The target, a KaiB domain protein from Desulfobacterales: MERYIFNLFIAGQDKVNKIAIKSLTSICEKYLKNNYELNIIDIEEHPEIADKKKIIAIPTLIKELPDPVQKIIGDLSDIKNLEIELGLENL

The starting antibody Fv: VH: EVQLQQSGAELVRPGALVKLSCKASGFSSKYYRIHWVKQRPEQGLEWIGWIIVALGITIYDPRFRGKASITADTSSNTAYLQLSSLTSEDAAVYYCATDIGLEKTALDYWGQGTTLTVSA VL: DIQMTQSPSSLFASLGGKVTITCKASQDIKNYLAWFQHKPGKGPRLLIHYANKLQPGIPSRFSGSGSGRDYSFSISNLEPEDIATYYCLQLINGRTFGGGTKLEIK

Predicted starting complex, target first:
């Protein structure tokens, strides 16, 4: 199984960001246990990183590995849709 | 500005259990990670694992599963390394280190180290 | 389970000289590699991340290069403060340090 690296960009502590964290963490633990690294970047605390990565909407999930890089923008609360977009439902 | 303050030296007996601490300060991010690293002179540096402090999510090097347990207290910004069933192989300097969880970053801040001695 | 083979294990070099240390990974680590300096009584110091990105405040006489499985680290214009043990670290899957290189300067 290939190694997954995720960068999840959030802004502050609101409900949408907390749900995004929970949804992604749940998927990673279900499908990718021991094969993922999750980086959670709060752009309120790191605005220079949002500028460098061209993050214009929150939440934004970037899968850096495996190739190809994949970017998912917006509401991450639909776990089944997120599984499909990441191609994980058949693992 | 990030600072990691580790607990003091420990002298313990074989078979015992020890809990080392690492208090973090100067972070603006809630989702920082604390890593633990073991150093023995002949073995160099060995990565034990990390914890995302706010979430309690841990990853361990397979060699330390069953030996090490990493926990954290978010209210005090303190991570802990618990080592069980101590033997002479566990005598080492233990470092905590951090990164802010960014891709391509590394362990950019380190604690001062804690010396663990295991008596005969 | 990524293994890191670091060479050499020790070096002697002259002030003002140049040294090169290598690390070979057991698989492609896609530049997820860092270099550290470690002096007795102190925690390690990050010098280089992502194979070739110099950390802020680190002199430009330190450099890194490589890709895939093969990485190099160099110090030019050696100074007495460079006496230390140097480690590579892979970051793509867990973390694995190389065996270290002890540098001594005469």
């Amino acid at each position: 199984m290939e190694r997954y690296i995720f960068n999840l960009f959030i802004a502050g502590q609101d409900k949408v960001n907390k749900i995004a964290i929970k949804s992604l963490t749940s998927i990673c633990e279900k499908y990718l246990k021991n094969n993922y690294e999750l980086n959670i970047i709060d752009i309120e605390e790191h605005p220079e990183i949002a500028d460098k990565k061209k993050i214009i909407a929150i939440p934004t999930l970037i899968k850096e590995l495996p190739d190809p890089v994949q970017k998912i923008i917006g509401d991450l609360s639909d776990i089944k849709n997120l599984e499909i977009e990441l191609g994980l439902e058949n693992l | 500005e990030v600072q990691l303050q580790q607990s003091g030296a420990e002298l313990v007996r074989p078979g015992a259990l020890v809990k080392l601490s690492c208090k973090a300060s100067g972070f603006s991010s809630k989702y920082y990670r604390i890593h633990w690293v073991k150093q023995r002179p002949e073995q160099g540096l060995e990565w034990i694992g990390w914890i995302i402090v706010a979430l309690g999510i841990t990853i361990y090097d397979p060699r330390f599963r069953g030996k090490a347990s990493i926990t954290a207290d978010t209210s005090s910004n303190t991570a802990y390394l618990q080592l069980s069933s101590l033997t002479s192989e566990d005598a080492a300097v233990y470092y905590c280190a951090t990164d802010i969880g960014l891709e391509k970053t590394a362990l950019d801040y380190w604690g001062q180290g804690t010396t663990l001695t295991v008596s005969a | 389970d990524i293994q890191m083979t670091q060479s050499p294990s020790s070096l002697f070099a002259s002030l003002g000289g140049k040294v090169t240390i290598t690390c070979k990974a057991s698989q492609d680590i896609k530049n997820y590699l860092a270099w550290f300096q470690h002096k007795p009584g102190k925690g390690p110091r990050l010098l280089i991340h992502y194979a070739n990105k110099l950390q802020p405040g680190i002199p430009s006489r330190f450099s890194g290069s490589g890709s895939g499985r093969d990485y190099s680290f160099s110090i030019s214009n050696l100074e007495p403060e460079d006496i230390a043990t140097y480690y590579c670290l892979q970051l793509i899957n867990g973390r694995t340090f190389g065996g270290g290189t002890k540098l001594e300067i005469k």

Binder residues carry H: or L: for the heavy or light chain, target residues have no prefix, and numbering is sequential along each chain. All structures and binding outcomes here were computed, not measured.

The site covered several target strands and neighbouring helices and loops. At the start, H:Tyr31 lay against Ile10, Ile21 and Ile40, while L:Tyr32 covered a second hydrophobic patch at Ile5 and Leu65. Glu37 formed salt bridges with H:Arg33 and L:Arg95. CDR-H1 reached Glu45, CDR-H3 met Ile49 and Lys53, and CDR-L3 hydrogen-bonded to Arg3.

## Round 1

Changing H:Ile57 to Met in CDR-H2 was predicted to be advantageous, and the substitution was kept. Isoleucine had only grazed Thr25 and Tyr36, whereas methionine settled against Thr25, probably because its longer, flexible side chain could reach the helix.

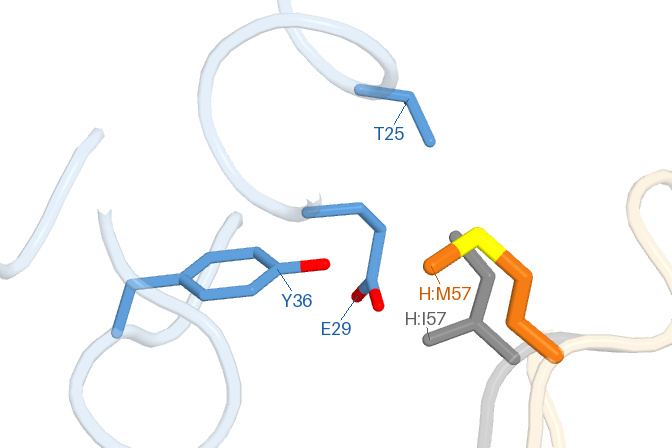
H:Ile57 to Met near Thr25, Glu29 and Tyr36, with the old side chain gray, the new one orange and target residues blue. In every panel, a dashed line is a polar contact in that particular model; the text counts only contacts that most of the models share.

## Round 2

Together, H:Leu55 to Tyr, H:Gly101 to Gln and L:Arg95 to Lys were expected to hurt badly and were dropped. The leucine had contacted Ile21, the glycine had skimmed Asn39 through Ile41, and the arginine had paired with Glu37. The variant could not be placed reliably, so crowding by the larger side chains remained only a guess.

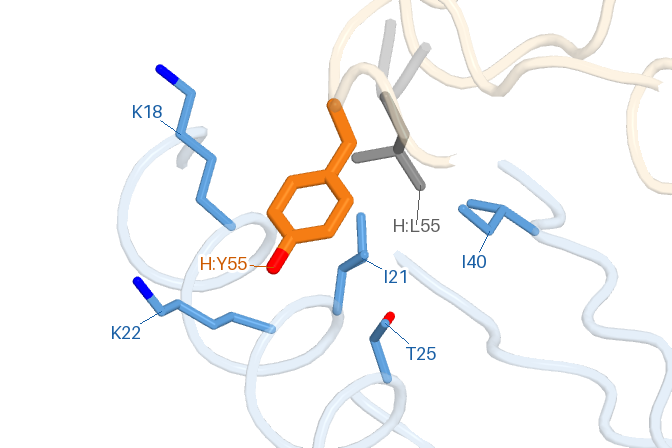
H:Leu55 to Tyr beside Lys18, Ile21 and Thr25.

## Round 3

L:Tyr32 to Ala, alone in CDR-L1, was predicted to be severely damaging and was discarded. The ring had covered Ile5 and Leu65, and without it no dependable binding pose emerged. A methyl group was presumably too small to bury that hydrophobic patch.

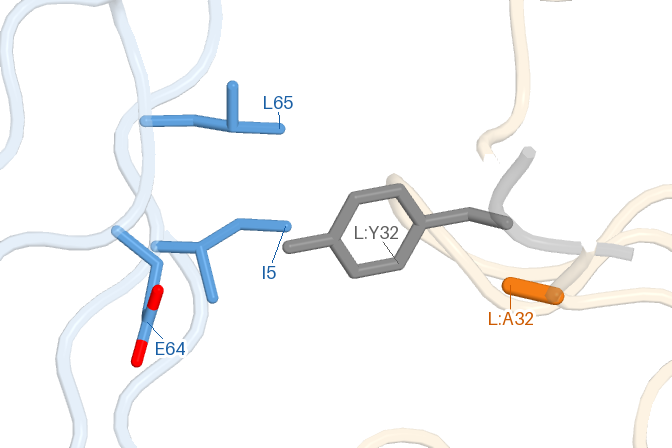
L:Tyr32 to Ala facing Ile5, Glu64 and Leu65.

## Round 4

With H:Leu55 to Phe, H:Glu103 to Lys and L:Ile92 to His, the Fv was expected to be a much weaker binder and was set aside. The leucine and isoleucine had met Ile21 and Leu65, respectively, and the glutamate had bonded to Asn7 and Lys53. Lysine might have repelled Lys53, but the new pose was uncertain and no substitution was isolated.

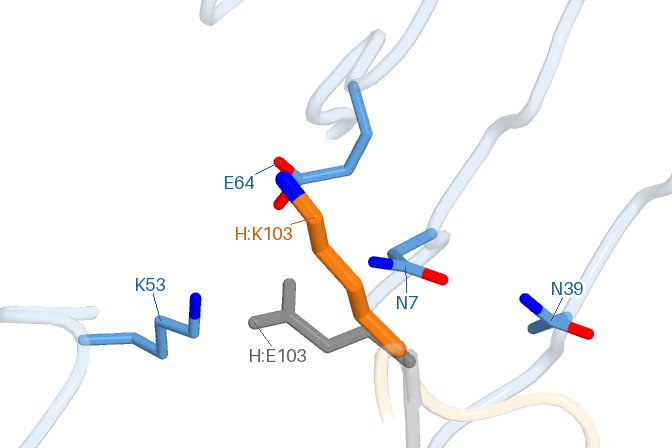
H:Glu103 to Lys, laid onto the earlier pose, near Asn7, Lys53 and Glu64.

## Round 5

H:Ser29 to Tyr in CDR-H1 was predicted to be tolerated, without gain, so serine stayed. Tyrosine exchanged contact with Asp42 for packing against Glu45 and His46, while H:Ser28 lost its backbone hydrogen bond to Glu45. These changes may have cancelled out.

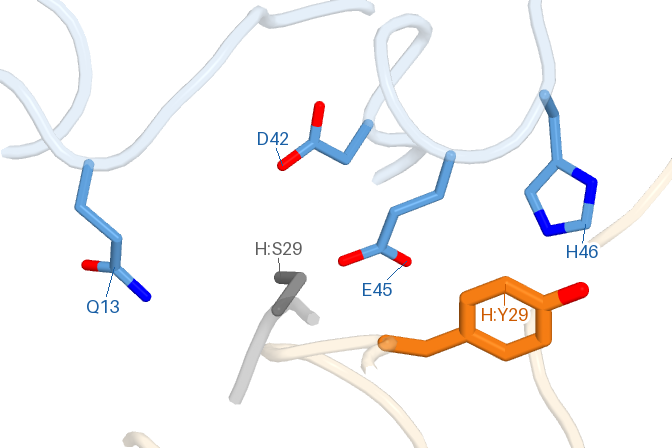
H:Ser29 to Tyr among Asp42, Glu45 and His46.

## Round 6

The combination of H:Arg33 to Gly, L:Leu91 to Ile and L:Arg95 to Gly was far inferior by the score and was rejected. The leucine had hardly reached Glu37, but both arginines had formed salt bridges with it. No reliable pose remained, plausibly because Glu37 lost both partners, though the glycines could also have loosened the loops.

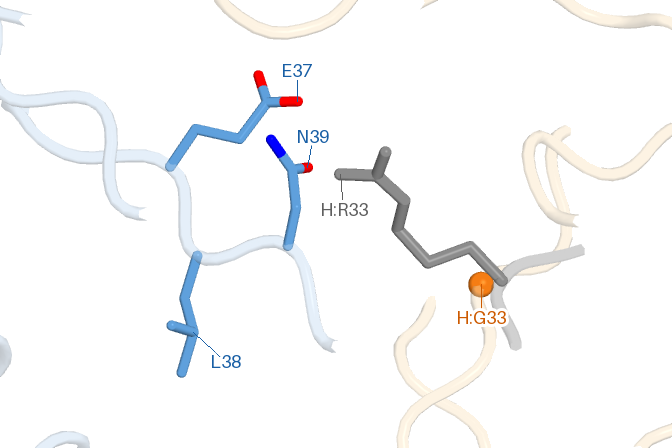
H:Arg33 to Gly, overlaid on the earlier pose, beside Glu37, Leu38 and Asn39.

## Round 7

H:Ser28 to His, H:Gly101 to Ser and L:Tyr32 to His were jointly predicted to be very damaging, and none was kept. H:Ser28 had hydrogen-bonded to Glu45, and H:Gly101 had lain near Asn39 through Ile41. A smaller, more polar ring may have suited Ile5 and Leu65 poorly, but without a trustworthy pose the cause stayed open.

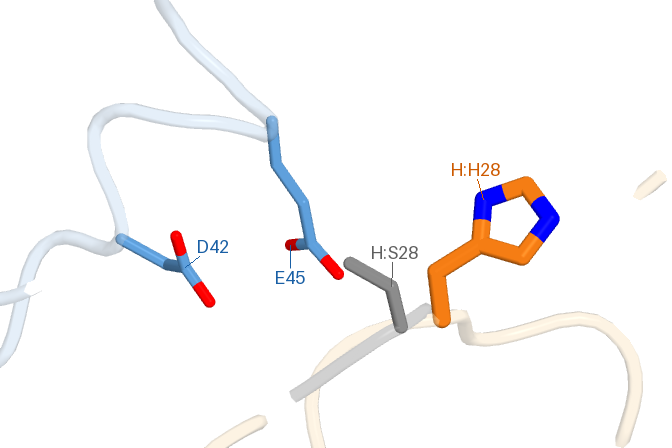
H:Ser28 to His near Asp42 and Glu45.

## Round 8

L:Ile92 to Phe in CDR-L3 came out about level with the best design so far and was not adopted. Phenylalanine preserved the backbone hydrogen bond to Arg3 and the Leu65 contact, and added packing against Arg3. Losing the H:Ser28 backbone bond to Glu45 and the H:Ser29 contact with Asp42 perhaps offset this.

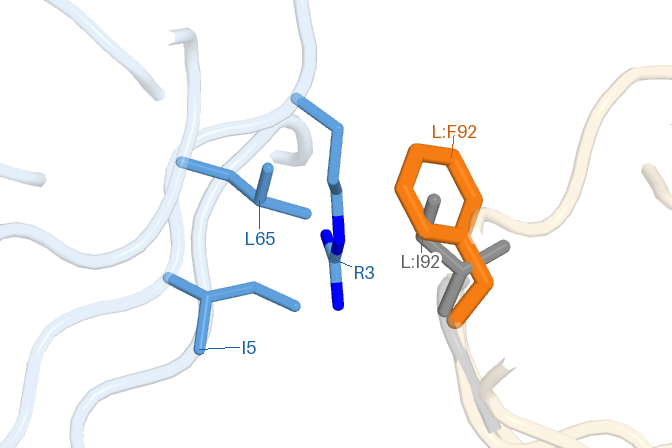
L:Ile92 to Phe beside Arg3, Ile5 and Leu65.

## Round 9

Combining H:Gly26 to Ala, L:Tyr32 to Asp and L:Gly94 to Lys was expected to hurt, and the set was dropped. Aspartate, a poor match for hydrocarbon, gave up Ile5 and Leu65. The alanine made no lasting contact, and the lysine only brushed Arg3 and Asn34. The Fv shifted, bringing H:Met57 onto Tyr36 and Leu38 but taking H:Tyr31 off Ile10.

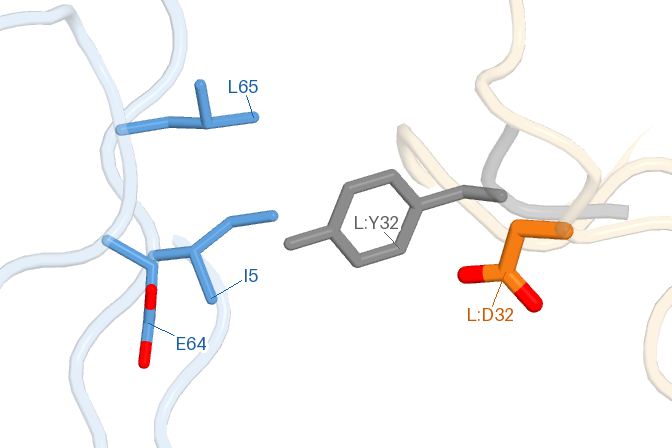
L:Tyr32 to Asp with Ile5, Glu64 and Leu65.

## Round 10

H:Arg33 to Asn in CDR-H1 was predicted to be neutral, and arginine was retained. The salt bridge to Glu37 and hydrogen bond to Asn39 both disappeared without replacement, so the contacts did not explain the tolerance. Possibly L:Arg95 was partner enough for Glu37, which would also fit round 6.

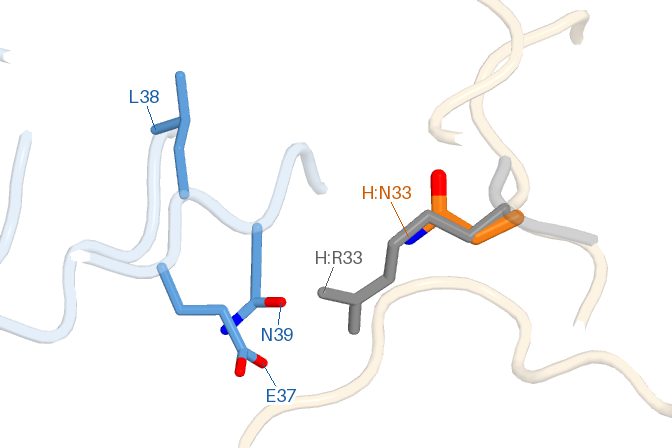
H:Arg33 to Asn opposite Glu37, Leu38 and Asn39.

## Round 11

H:Glu103 to Asp, L:Asn52 to Ser and L:Ile92 to Tyr gave what was expected to be a stronger binder, which became the best design so far. The shorter acid in CDR-H3 lost the Lys53 salt bridge and stayed near Glu64, but fitted against Ile5 and Asn7 and added a backbone hydrogen bond to Asn7. The tyrosine kept its backbone bond to Arg3 and extended the packing from Leu65 to Arg3 and Ile5. Neither residue at L:52 held a target contact.

Elsewhere, H:Phe27 gained contact with Glu45, H:Leu55 with Lys18 and H:Leu102 with Phe9. Closer packing was a plausible reason for the gain, but no single substitution could be credited.

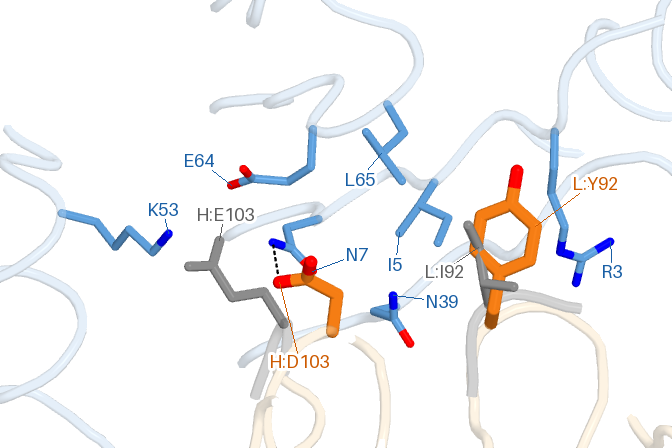
H:Glu103 to Asp and L:Ile92 to Tyr with Arg3, Ile5, Asn7, Lys53 and Leu65.

## Round 12

H:Lys104 to Asp in CDR-H3 was predicted to be highly damaging, so lysine stayed. Although close to the like-charged Lys53, the lysine had formed a salt bridge with Glu64. Aspartate paired with Lys52 instead, and H:Leu55 lost Lys18. The Glu64 pairing apparently mattered more, and another acid beside H:Asp103 may have concentrated too much negative charge.

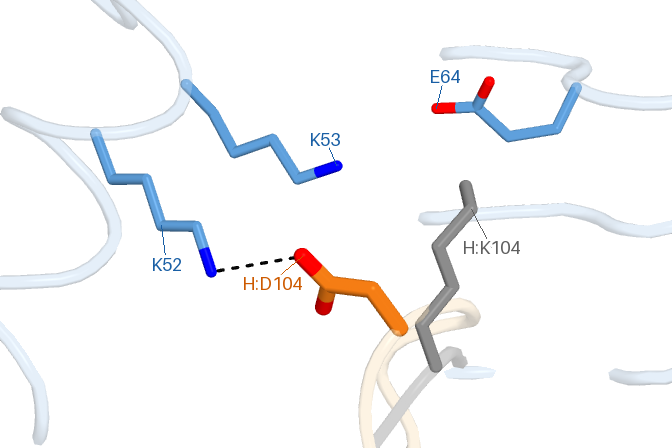
H:Lys104 to Asp among Lys52, Lys53 and Glu64.

## Round 13

A variant with H:Asp103 to Tyr, L:Tyr32 to Asn and L:Tyr92 to Met was greatly inferior by the score and went no further. The new tyrosine lacked the hydrogen bonds to Asn7, asparagine let go of Ile5 and Leu65, and methionine held only Leu65. The pose moved, and CDR-H1 lost bonds to Asp42 and Glu45. New heavy-chain contacts at Thr25 and Tyr36 evidently did not compensate.

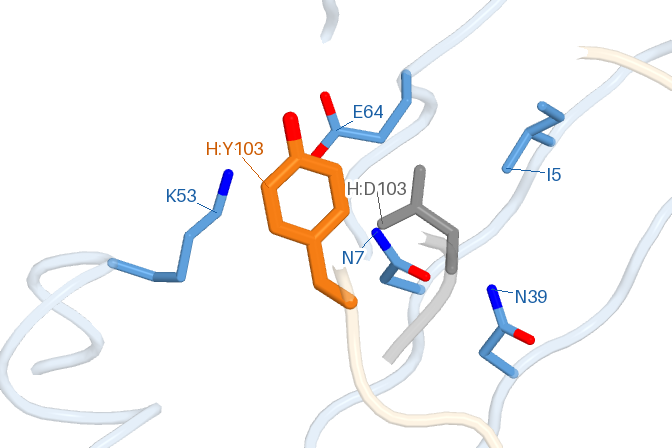
H:Asp103 to Tyr near Ile5, Asn7, Lys53 and Glu64.

## Round 14

H:Phe27 to Met, H:Ile100 to Val and L:Tyr32 to Val were together expected to weaken binding sharply and were discarded. The original side chains had rested on Glu45, His46 and the Ile5–Leu65 patch, respectively. No convincing pose was found. Losing the tyrosine ring might have been sufficient, as in round 3, though the other substitutions could have contributed.

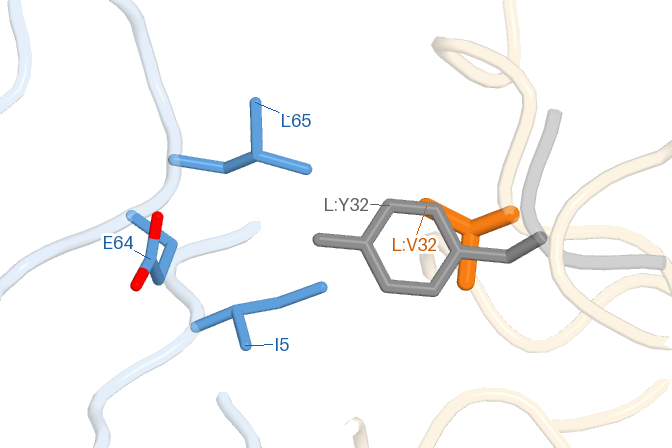
L:Tyr32 to Val beside Ile5, Glu64 and Leu65.

## Round 15

H:Ser29 to Asp, H:Ile34 to Val and L:Gly94 to Pro were expected to help, and all were kept. Serine had hydrogen-bonded to Asp42 and Glu45. Aspartate bonded to the Asp42 backbone and to His46, while lying against Glu45 and His46. The valine stayed off the target, and proline, like glycine, only grazed Arg3.

H:Met57 regained Thr25, but the H:Phe27 contact and H:Ser28 backbone bond to Glu45 were lost, and Lys18 left H:Leu55 and lay near the like-charged H:Lys30. The His46 bond or a stiffer CDR-L3 could explain the gain, though neither was tested alone.

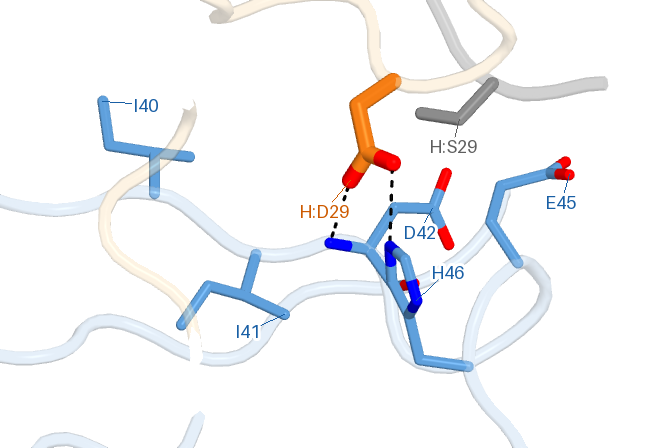
H:Ser29 to Asp with Asp42, Glu45 and His46.

## The resulting design

The best design overall came from round 15: VH: EVQLQQSGAELVRPGALVKLSCKASGFSDKYYRVHWVKQRPEQGLEWIGWIIVALGMTIYDPRFRGKASITADTSSNTAYLQLSSLTSEDAAVYYCATDIGLDKTALDYWGQGTTLTVSA VL: DIQMTQSPSSLFASLGGKVTITCKASQDIKNYLAWFQHKPGKGPRLLIHYASKLQPGIPSRFSGSGSGRDYSFSISNLEPEDIATYYCLQLYNPRTFGGGTKLEIK

It carried H:Ser29 to Asp, H:Ile34 to Val, H:Ile57 to Met, H:Glu103 to Asp, L:Asn52 to Ser, L:Ile92 to Tyr and L:Gly94 to Pro. It was expected to be a much stronger binder than the starting Fv, with a confidently modelled interface in which H:Asp103 now paired with Lys52.

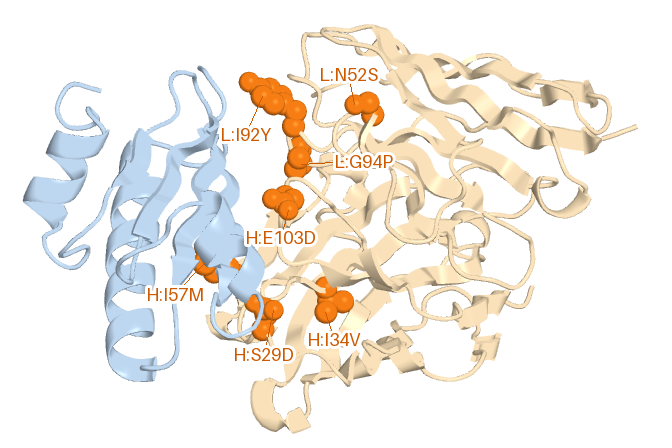
The final complex, with the target pale blue, the binder pale orange and side chains that differ from the start as orange spheres.

## What the target wanted

The predictions favored tyrosine at L:32 over Ile5 and Leu65. Every variant lacking it fared worse, although only alanine was tried alone. They also favored a positive side chain at H:104 for Glu64 and a long, flexible hydrophobic one at H:57 for Thr25. As parts of combinations, they favored short acids at H:29 and H:103, and tyrosine at L:92 against Arg3 and Leu65.

H:Tyr31 and H:Leu102 supplied further hydrophobic packing but were never varied. Glu37 seemed to need only one arginine, since H:Arg33 was dispensable while L:Arg95 remained.

The clearest things to avoid, by these predictions, were removing the L:Tyr32 ring and making H:104 acidic. Aromatics at H:55, larger residues at H:Gly101, lysine or tyrosine at H:103 and loss of both arginines also warranted caution, though each was seen only alongside other substitutions.